Student: The target is a gamma-glutamylcyclotransferase AIG2-like domain-containing protein from Pseudoalteromonas luteoviolacea.

Target sequence: MNVKEYLYFAYGSNLSSLRLKARLPHVRLVASAVLHGYRLAFDMLSTDGSAKCNIVKATQEDIVYGAVYRLTQFEMDQLDAIEGARYERVELDVTMQNVSAAKVYCYVANTFVSDELPFDWYLNHVLVGAQEQGFPEFYIENIRAQKCTKDANKDKQASELNIYNR

Starting minibinder: MSAEEEVIELLKELRDAIKEGKGKEEIEAIAEKIIKLFKENSFDHEFFSKLTNYVQDGEEDFQKAFVYVLKESKIFLYGQ

A model of the two together, with the target as the first chain:
């Protein structure tokens, strides 16, 4: 029986391998990668009222840095369920660090906000992941400069950050 | 019994019901109990990883039922 596998491009909080493996414990990193013609944004309206990551079509010189993971059918189905109806799964072409072009699955927001901020615990996941993948310093600093706000739900914040307490 | 212990026991019950070919109503009733627990509790990443490990070793129909539970629970806590 041939097991179908999927390539998934992470660009936000799922860049943190600890965060991603908390849901998909057997996911396998393939390589870091770049997506040309897009820019990173914090304009997806989450059901918790905060902004979350998205990628937006931009100029050919614009780049989104990310990580490519290999997923099974079950892992892909889980990820679809977890990401929810405010993202749509699409196929895009990325350039992997080993100079291979690849067609990958990616999530693009369909629900937008311009006047909400990401929670600081969420931005922390994005920063941890970007640092883990070794993205260029200018890219990491652009993420670090993103304004954020505190989550009034302290139990949620503690739960999200607990994966880094070892 | 803790909420975590309840979820685990209900997942075992769900797997057994599917494996035994129980009726749709019985399977859905178990799933709805799990959905309710997910909506009413804040489970951490470690517990969620434990659940995924258990379900990953199961049959395809059980895996699909778990995905349905996740989707219907509308746990959008994570985002991209």
């Amino acid at each position: 029986m041939n097991v179908k596998e999927y390539l998934y491009f992470a660009y936000g909080s799922n860049l943190s391998s600890l965060r991603l493996k908390a849901r998909l414990p057997h996911v396998r990193l393939v390589a870091s990668a770049v997506l040309h013609g897009y820019r990173l944004a914090f304009d997806m309206l989450s059901t918790d009222g905060s902004a979350k990551c998205n990628i937006v079509k931009a100029t050919q010189e614009d780049i989104v840095y990310g990580a490519v993971y290999r997923l099974t059918q079950f892992e892909m189905d889980q990820l679809d369920a977890i990401e929810g109806a405010r993202y749509e799964r699409v196929e895009l072409d990325v350039t992997m660090q080993n100079v291979s072009a690849a067609k990958v699955y990616c999530y693009v927001a369909n629900t937008f906000v311009s006047d909400e901020l990401p929670f600081d615990w969420y931005l922390n996941h994005v920063l941890v992941g970007a640092q883990e993948q070794g993205f260029p310093e200018f890219y990491i600093e652009n993420i670090r400069a993103q304004k954020c706000t505190k989550d009034a739900n302290k139990d949620k914040q503690a739960s999200e950050l607990n994966i880094y307490n070892r | 019994m803790s909420a975590e212990e309840e979820v685990i026991e209900l997942l075992k019950e769900l797997r057994d019901a599917i494996k035994e070919g129980k009726g749709k109503e019985e399977i859905e009733a178990i799933a709805e109990k799990i959905i309710k627990l997910f909506k009413e509790n804040s489970f951490d990443h470690e517990f969620f990883s434990k659940l995924t490990n258990y379900v990953q070793d199961g049959e395809e129909d059980f895996q699909k039922a778990f995905v349905y539970v996740l989707k219907e629970s509308k746990i959008f806590l994570y985002g991209q």

Tutor: Every structure here is a model of the two proteins together, and every binding outcome is predicted from those models rather than measured.

Student: What does Q63A/Y78K do to the binder?

Tutor: Computed binding goes down sharply. In the starting design, our reference, Q63 in helix 4 rests against target F74. Y78, in the tail loop, lies against target R19, R23, I82 and E160 and hydrogen-bonds to R23. Lysine might be unwelcome near those arginines, but the candidate cannot be placed reliably, so its contacts offer no explanation.

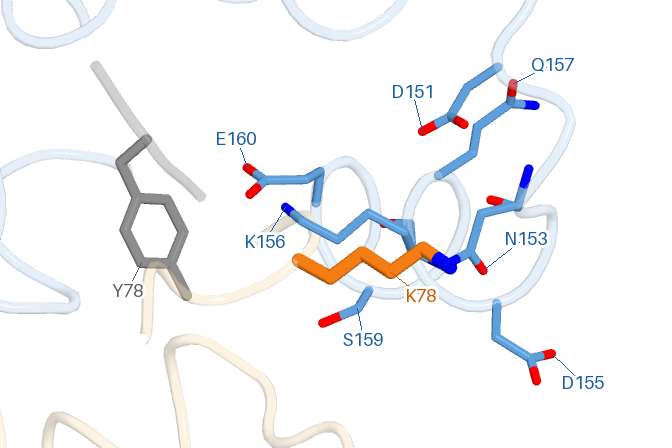
Y78K overlaid on the earlier pose, with the old side chain gray, the new one orange and target residues, including K156, S159 and E160, blue. Only one of the repeated predictions is pictured each time, with dashes for its possible hydrogen bonds; a bond that most other predictions lack is treated as absent in the text.

Student: And F48M/F76L?

Tutor: That pair is predicted to diminish binding. F48 in helix 3 leans on target R23, whereas methionine only grazes A22. In the tail, position 76 brushes target I82 with either side chain. Losing the ring against arginine may matter, though the edits aren't separated.

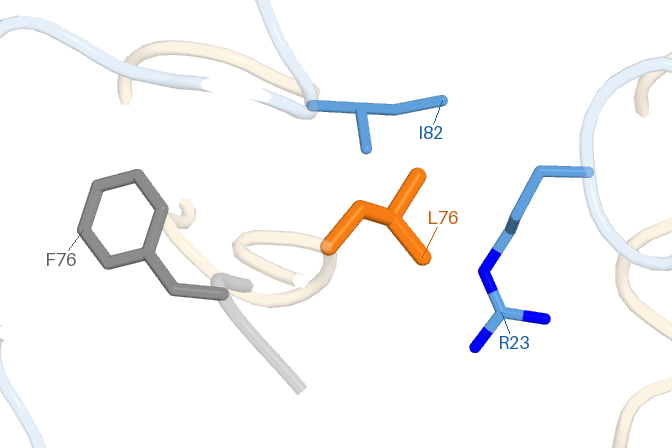
F76L near target R23 and I82, with the old binder overlaid on the new pose.

Student: How does Q63M/Q80M fare?

Tutor: Computed binding goes down. M63 still meets target F74. The binder's terminal Q80 sits among target Y8, Y11, E83, Y87 and Y107, and its amide hydrogen-bonds to Y8 and E83. Methionine fills that pocket but cannot make those bonds, a plausible cost. Binder Y78 also loses its bond to target R23.

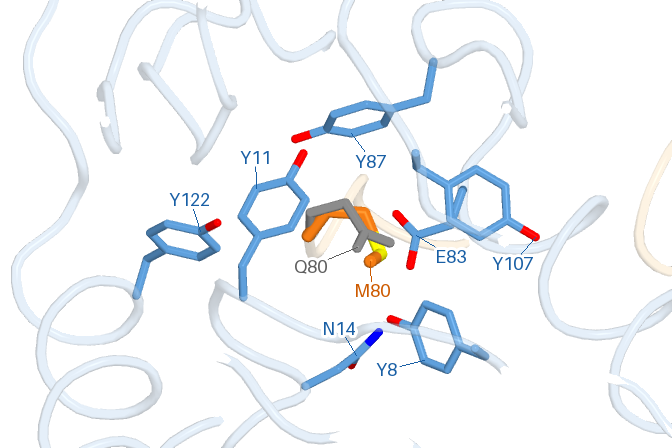
Q80M among target Y8, Y11, E83, Y87 and Y107.

Student: What about T52E/F76H?

Tutor: It is predicted to diminish binding. T52 in helix 3 touches target P25 and hydrogen-bonds to Q78 and the backbone of R23. Glutamate trades these for a salt bridge with R23, which the backbone of binder H76 also engages. Binder F66 leaves target F74, and binder Y78 loses its R23 bond. The salt bridge apparently fails to repay those losses.

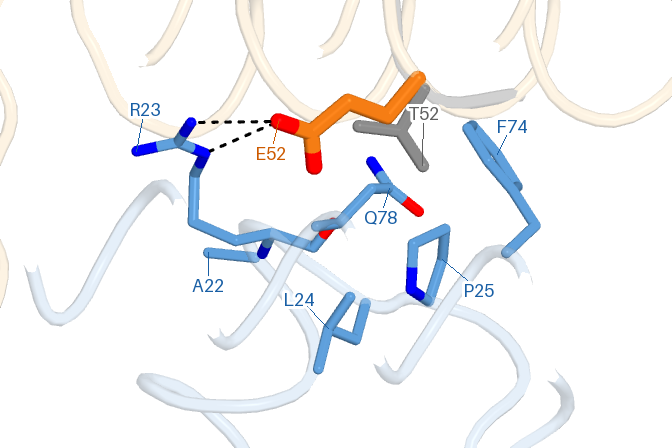
T52E beside target R23, P25, F74 and Q78.

Student: What happens with Q56Y/F66W?

Tutor: Computed binding goes up, and this candidate becomes the reference. Y56 in helix 3 keeps glutamine's contacts with target H26 and F74 and adds E75. W66 in helix 4 stays on F74 and hydrogen-bonds to target Q78, which binder L70 now touches too. Y78 loses its bond to target R23, but aromatics with polar groups seem to suit this mixed surface. Either edit could be responsible.

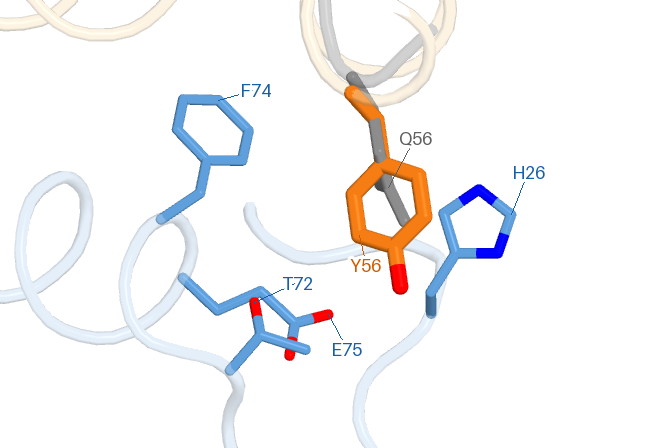
Q56Y with target H26, T72, F74 and E75.

Student: Suppose we take F48M/L77V from there?

Tutor: Computed binding goes down. Position 48 only skims target A22 before and after. L77 in the tail rests on target I82, while the shorter valine merely brushes it and its neighbors. Binder T52 also loses its bond to target Q78. Those losses may outweigh the additions, which include a bond from binder H45 to target E160.

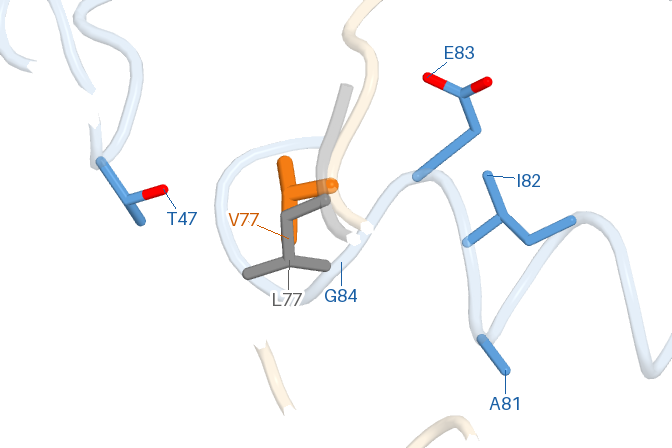
L77V near target T47, I82, E83 and G84.

Student: What is the prediction for S49A/Q63G?

Tutor: The pair is predicted to diminish binding. A49 in helix 3 settles onto target A22, which serine hardly reached. However, G63 nearly loses target F74, and binder V67 comes off it too. Glycine removes a side chain and tends to loosen helices, so it is the likelier culprit.

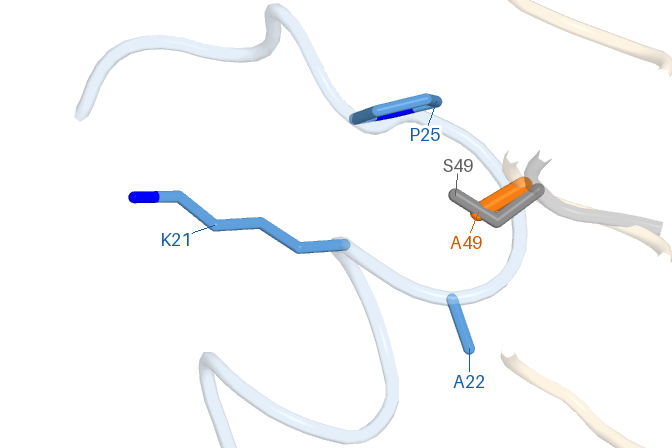
S49A next to target K21, A22 and P25.

Student: And V55A/G79P?

Tutor: Computed binding goes down. Trimming V55 in helix 3 leaves little contact with target F74. In the tail, P79 gains packing against target K52 and Y87 and a backbone bond to S13, but binder Q80 loses its Y8 packing and its side-chain bond to E83 on the target. Rigid proline may disturb how the terminus sits.

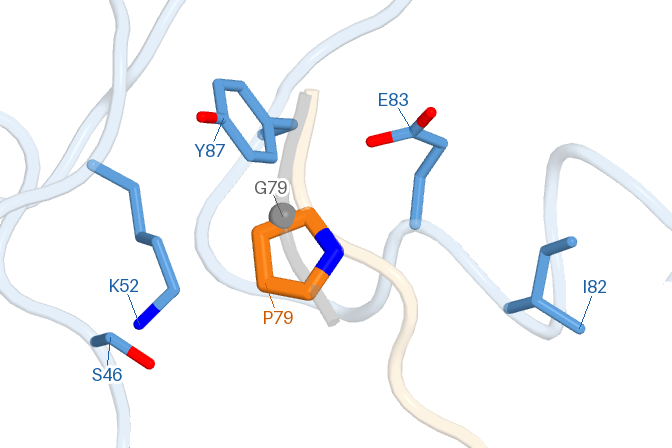
G79P with target S46, K52, E83 and Y87.

Student: How about L77D/Y78D?

Tutor: That is predicted to boost binding, so both edits join the reference. Binder D77 gives up leucine's contact with target I82 for a salt bridge to K156 and a backbone bond to R23, despite lying near the acidic D48 and E160. D78 leaves tyrosine's spot on target R23, nestles against M44, S46, T47 and E83, and hydrogen-bonds to S46 and T47. A short carboxylate probably suits those hydroxyl and backbone donors.

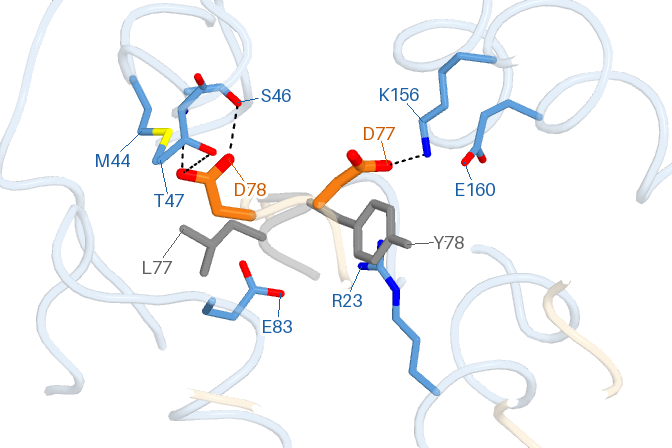
L77D/Y78D with target R23, M44, S46, T47, K156 and E160.

Student: What does F76L/D77N do?

Tutor: Computed binding is essentially unchanged, and the reference stays. L76 keeps target I82 but loses R23. N77 retains the backbone bond to target R23 and still touches K156, shedding both the salt bridge and the nearby like charges. Those effects might cancel.

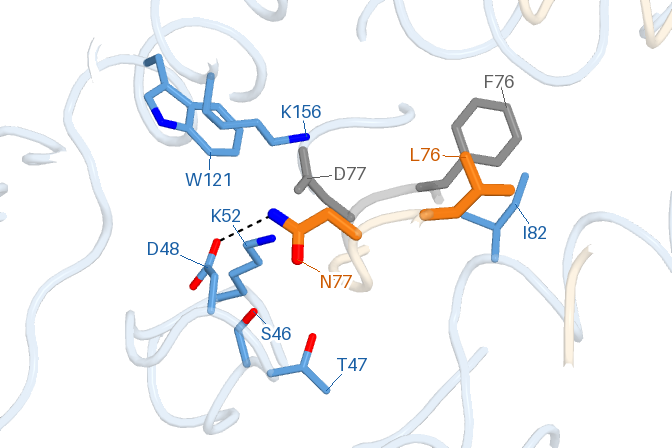
F76L/D77N with target T47, D48, I82 and K156.

Student: And S49A/F76L?

Tutor: Computed binding goes up, making this the reference. A49 sits against target A22, L76 keeps I82 while releasing R23, and binder H45 gains a hydrogen bond to target E160. Alanine favors helices and may fit this small nonpolar patch better than serine. Both edits appeared in poorer candidates, so their partners or the surrounding design evidently matter.

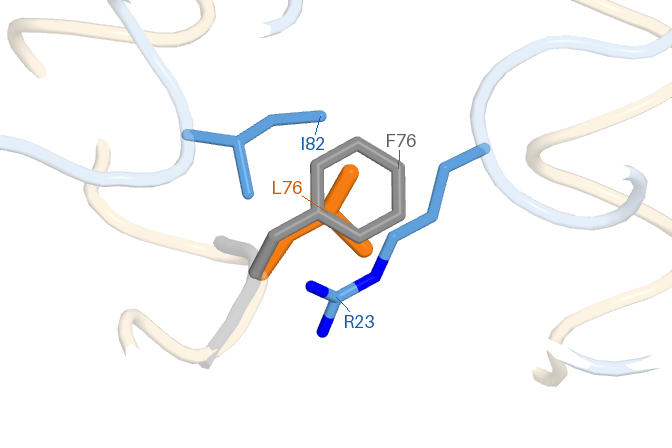
F76L beside target R23 and I82.

Student: Where does D77S/D78N land?

Tutor: It is predicted to diminish binding. S77 loses the salt bridge to target K156. N78 keeps only its backbone bond to target K52, abandoning the contacts around S46 and T47. Since an earlier candidate tolerated a neutral residue at 77, I suspect the carboxylate at 78 matters more.

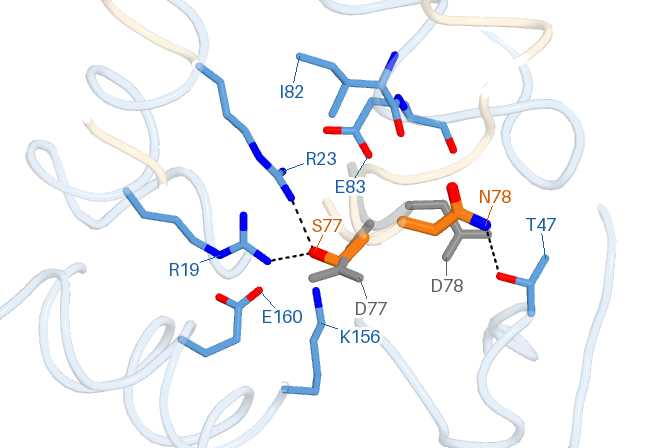
D77S/D78N near target R23, T47, E83 and K156.

Student: What about V55S/Q80M?

Tutor: Computed binding goes down steeply. S55 still touches target F74, but offers a hydroxyl to a greasy ring. M80 again occupies the tyrosine-lined pocket without the amide's bonds to target Y8 and E83, and backbone bonds to Y87 and Y122 disappear. Binder T52 also lets go of target Q78. Mismatched polarity at both sites could explain the fall.

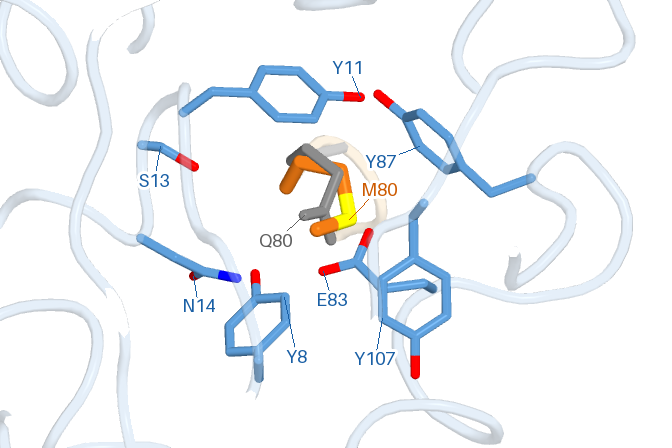
Q80M with target Y8, Y11, S13, E83 and Y87.

Student: How does V55A/V67F compare?

Tutor: Computed binding holds about level, so we keep the reference. A55 stays on target F74 here. F67 in helix 4 covers target F74 and D77, as valine did, and reaches Q78. The tail gains salt bridges to target R19 and K52, but binder Y56 loses target H26 and E75, and binder H45 loses its E160 bond. The larger ring may compensate for the smaller residue at 55.

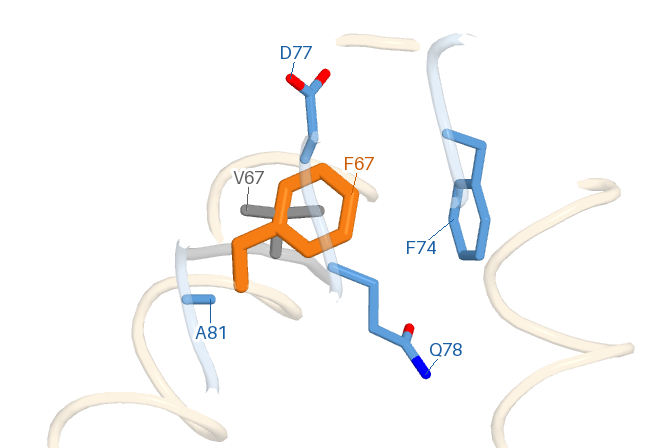
V67F against target F74, D77, Q78 and A81.

Student: What happens with F48K/G79I?

Tutor: It is predicted to diminish binding greatly. K48 makes no lasting contact, though phenylalanine made little. G79 bonds through its backbone to target S13 and E83; isoleucine keeps S13, loses E83 and lies against R23 and I82. Binder D77 loses its bond to target R23, and binder T52 its bond to Q78. A branched side chain may force the tail into a poorer path.

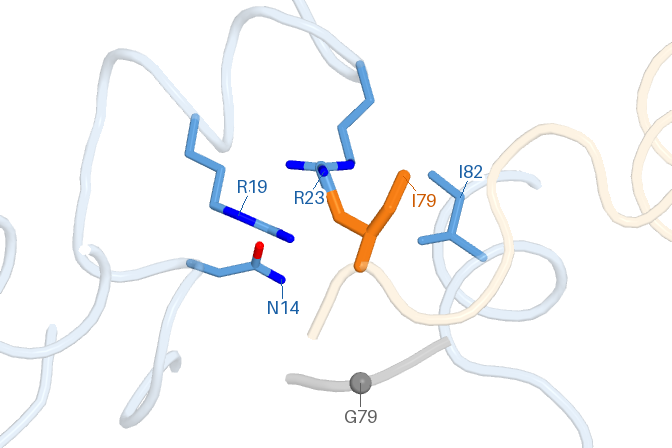
G79I near target R19, R23 and I82, with the old binder overlaid on the new pose.

Student: And L70F/Q80K?

Tutor: Computed binding goes down by a wide margin. In helix 4, F70 meets target A81 and I82 in place of leucine's Q78. K80 reaches target E83 without forming a salt bridge, and loses glutamine's side-chain bonds and its packing on Y8 and Y107. Binder D77 also loses its bond to target R23. The pocket seems to prefer a neutral amide, though F70 may share the blame.

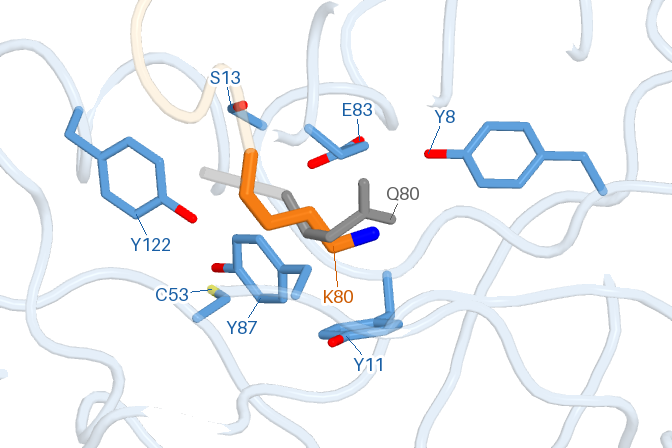
Q80K among target Y8, Y11, E83, Y87 and Y122.

Student: What does F48N/V55A give?

Tutor: Computed binding goes down. N48 grazes target A22 much as phenylalanine did, while A55 retreats from target F74. Binder A49 loses target A22, and binder T52 its Q78 bond, although Y56 and D78 gain polar contacts. Helix 3 may be seated less well. Position 48's own contacts explain little; its ring might support the binder's fold.

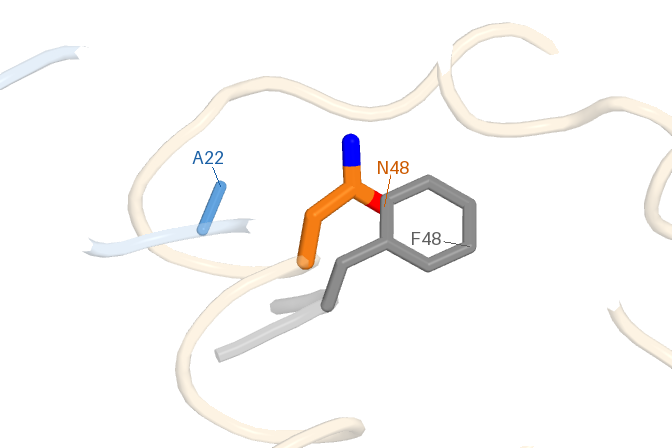
F48N beside target A22.

Student: Which design comes out best overall?

Tutor: The reference carrying S49A/Q56Y/F66W/F76L/L77D/Y78D. Its computed binding is far above the start's, and its interface is modeled with confidence.

Final sequence: MSAEEEVIELLKELRDAIKEGKGKEEIEAIAEKIIKLFKENSFDHEFFAKLTNYVYDGEEDFQKAWVYVLKESKILDDGQ

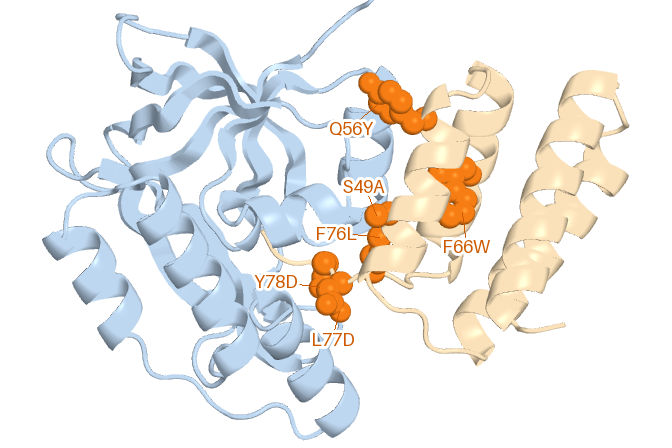
The whole final complex, with the target pale blue, the binder pale orange and side chains that differ from the start as orange spheres.

Student: So what does this target want from a binder?

Tutor: The predictions favor helices that cover target F74 and a tail that reaches into the tyrosine-lined pocket. The edits came in pairs, so each individual preference is an inference.

Around target F74, they favor nonpolar side chains at binder 55 and 67, glutamine at 63, and aromatics with polar groups at 56 and 66. Nearby, small A49 fits target A22, while T52 and W66 hydrogen-bond to target Q78.

In the tail, they favor leucine at 76 against target I82, aspartate or perhaps asparagine at 77 by target K156, and aspartate at 78 for target S46 and T47. Flexible G79 then leads to Q80, whose amide bonds to target Y8 and E83.

They argue against methionine or lysine at binder 80, proline or isoleucine at 79, glutamate at 52, and thinning the cover over target F74 without compensation. Keep binder F48 and Q63 as well, since every candidate that replaces either has lower computed binding.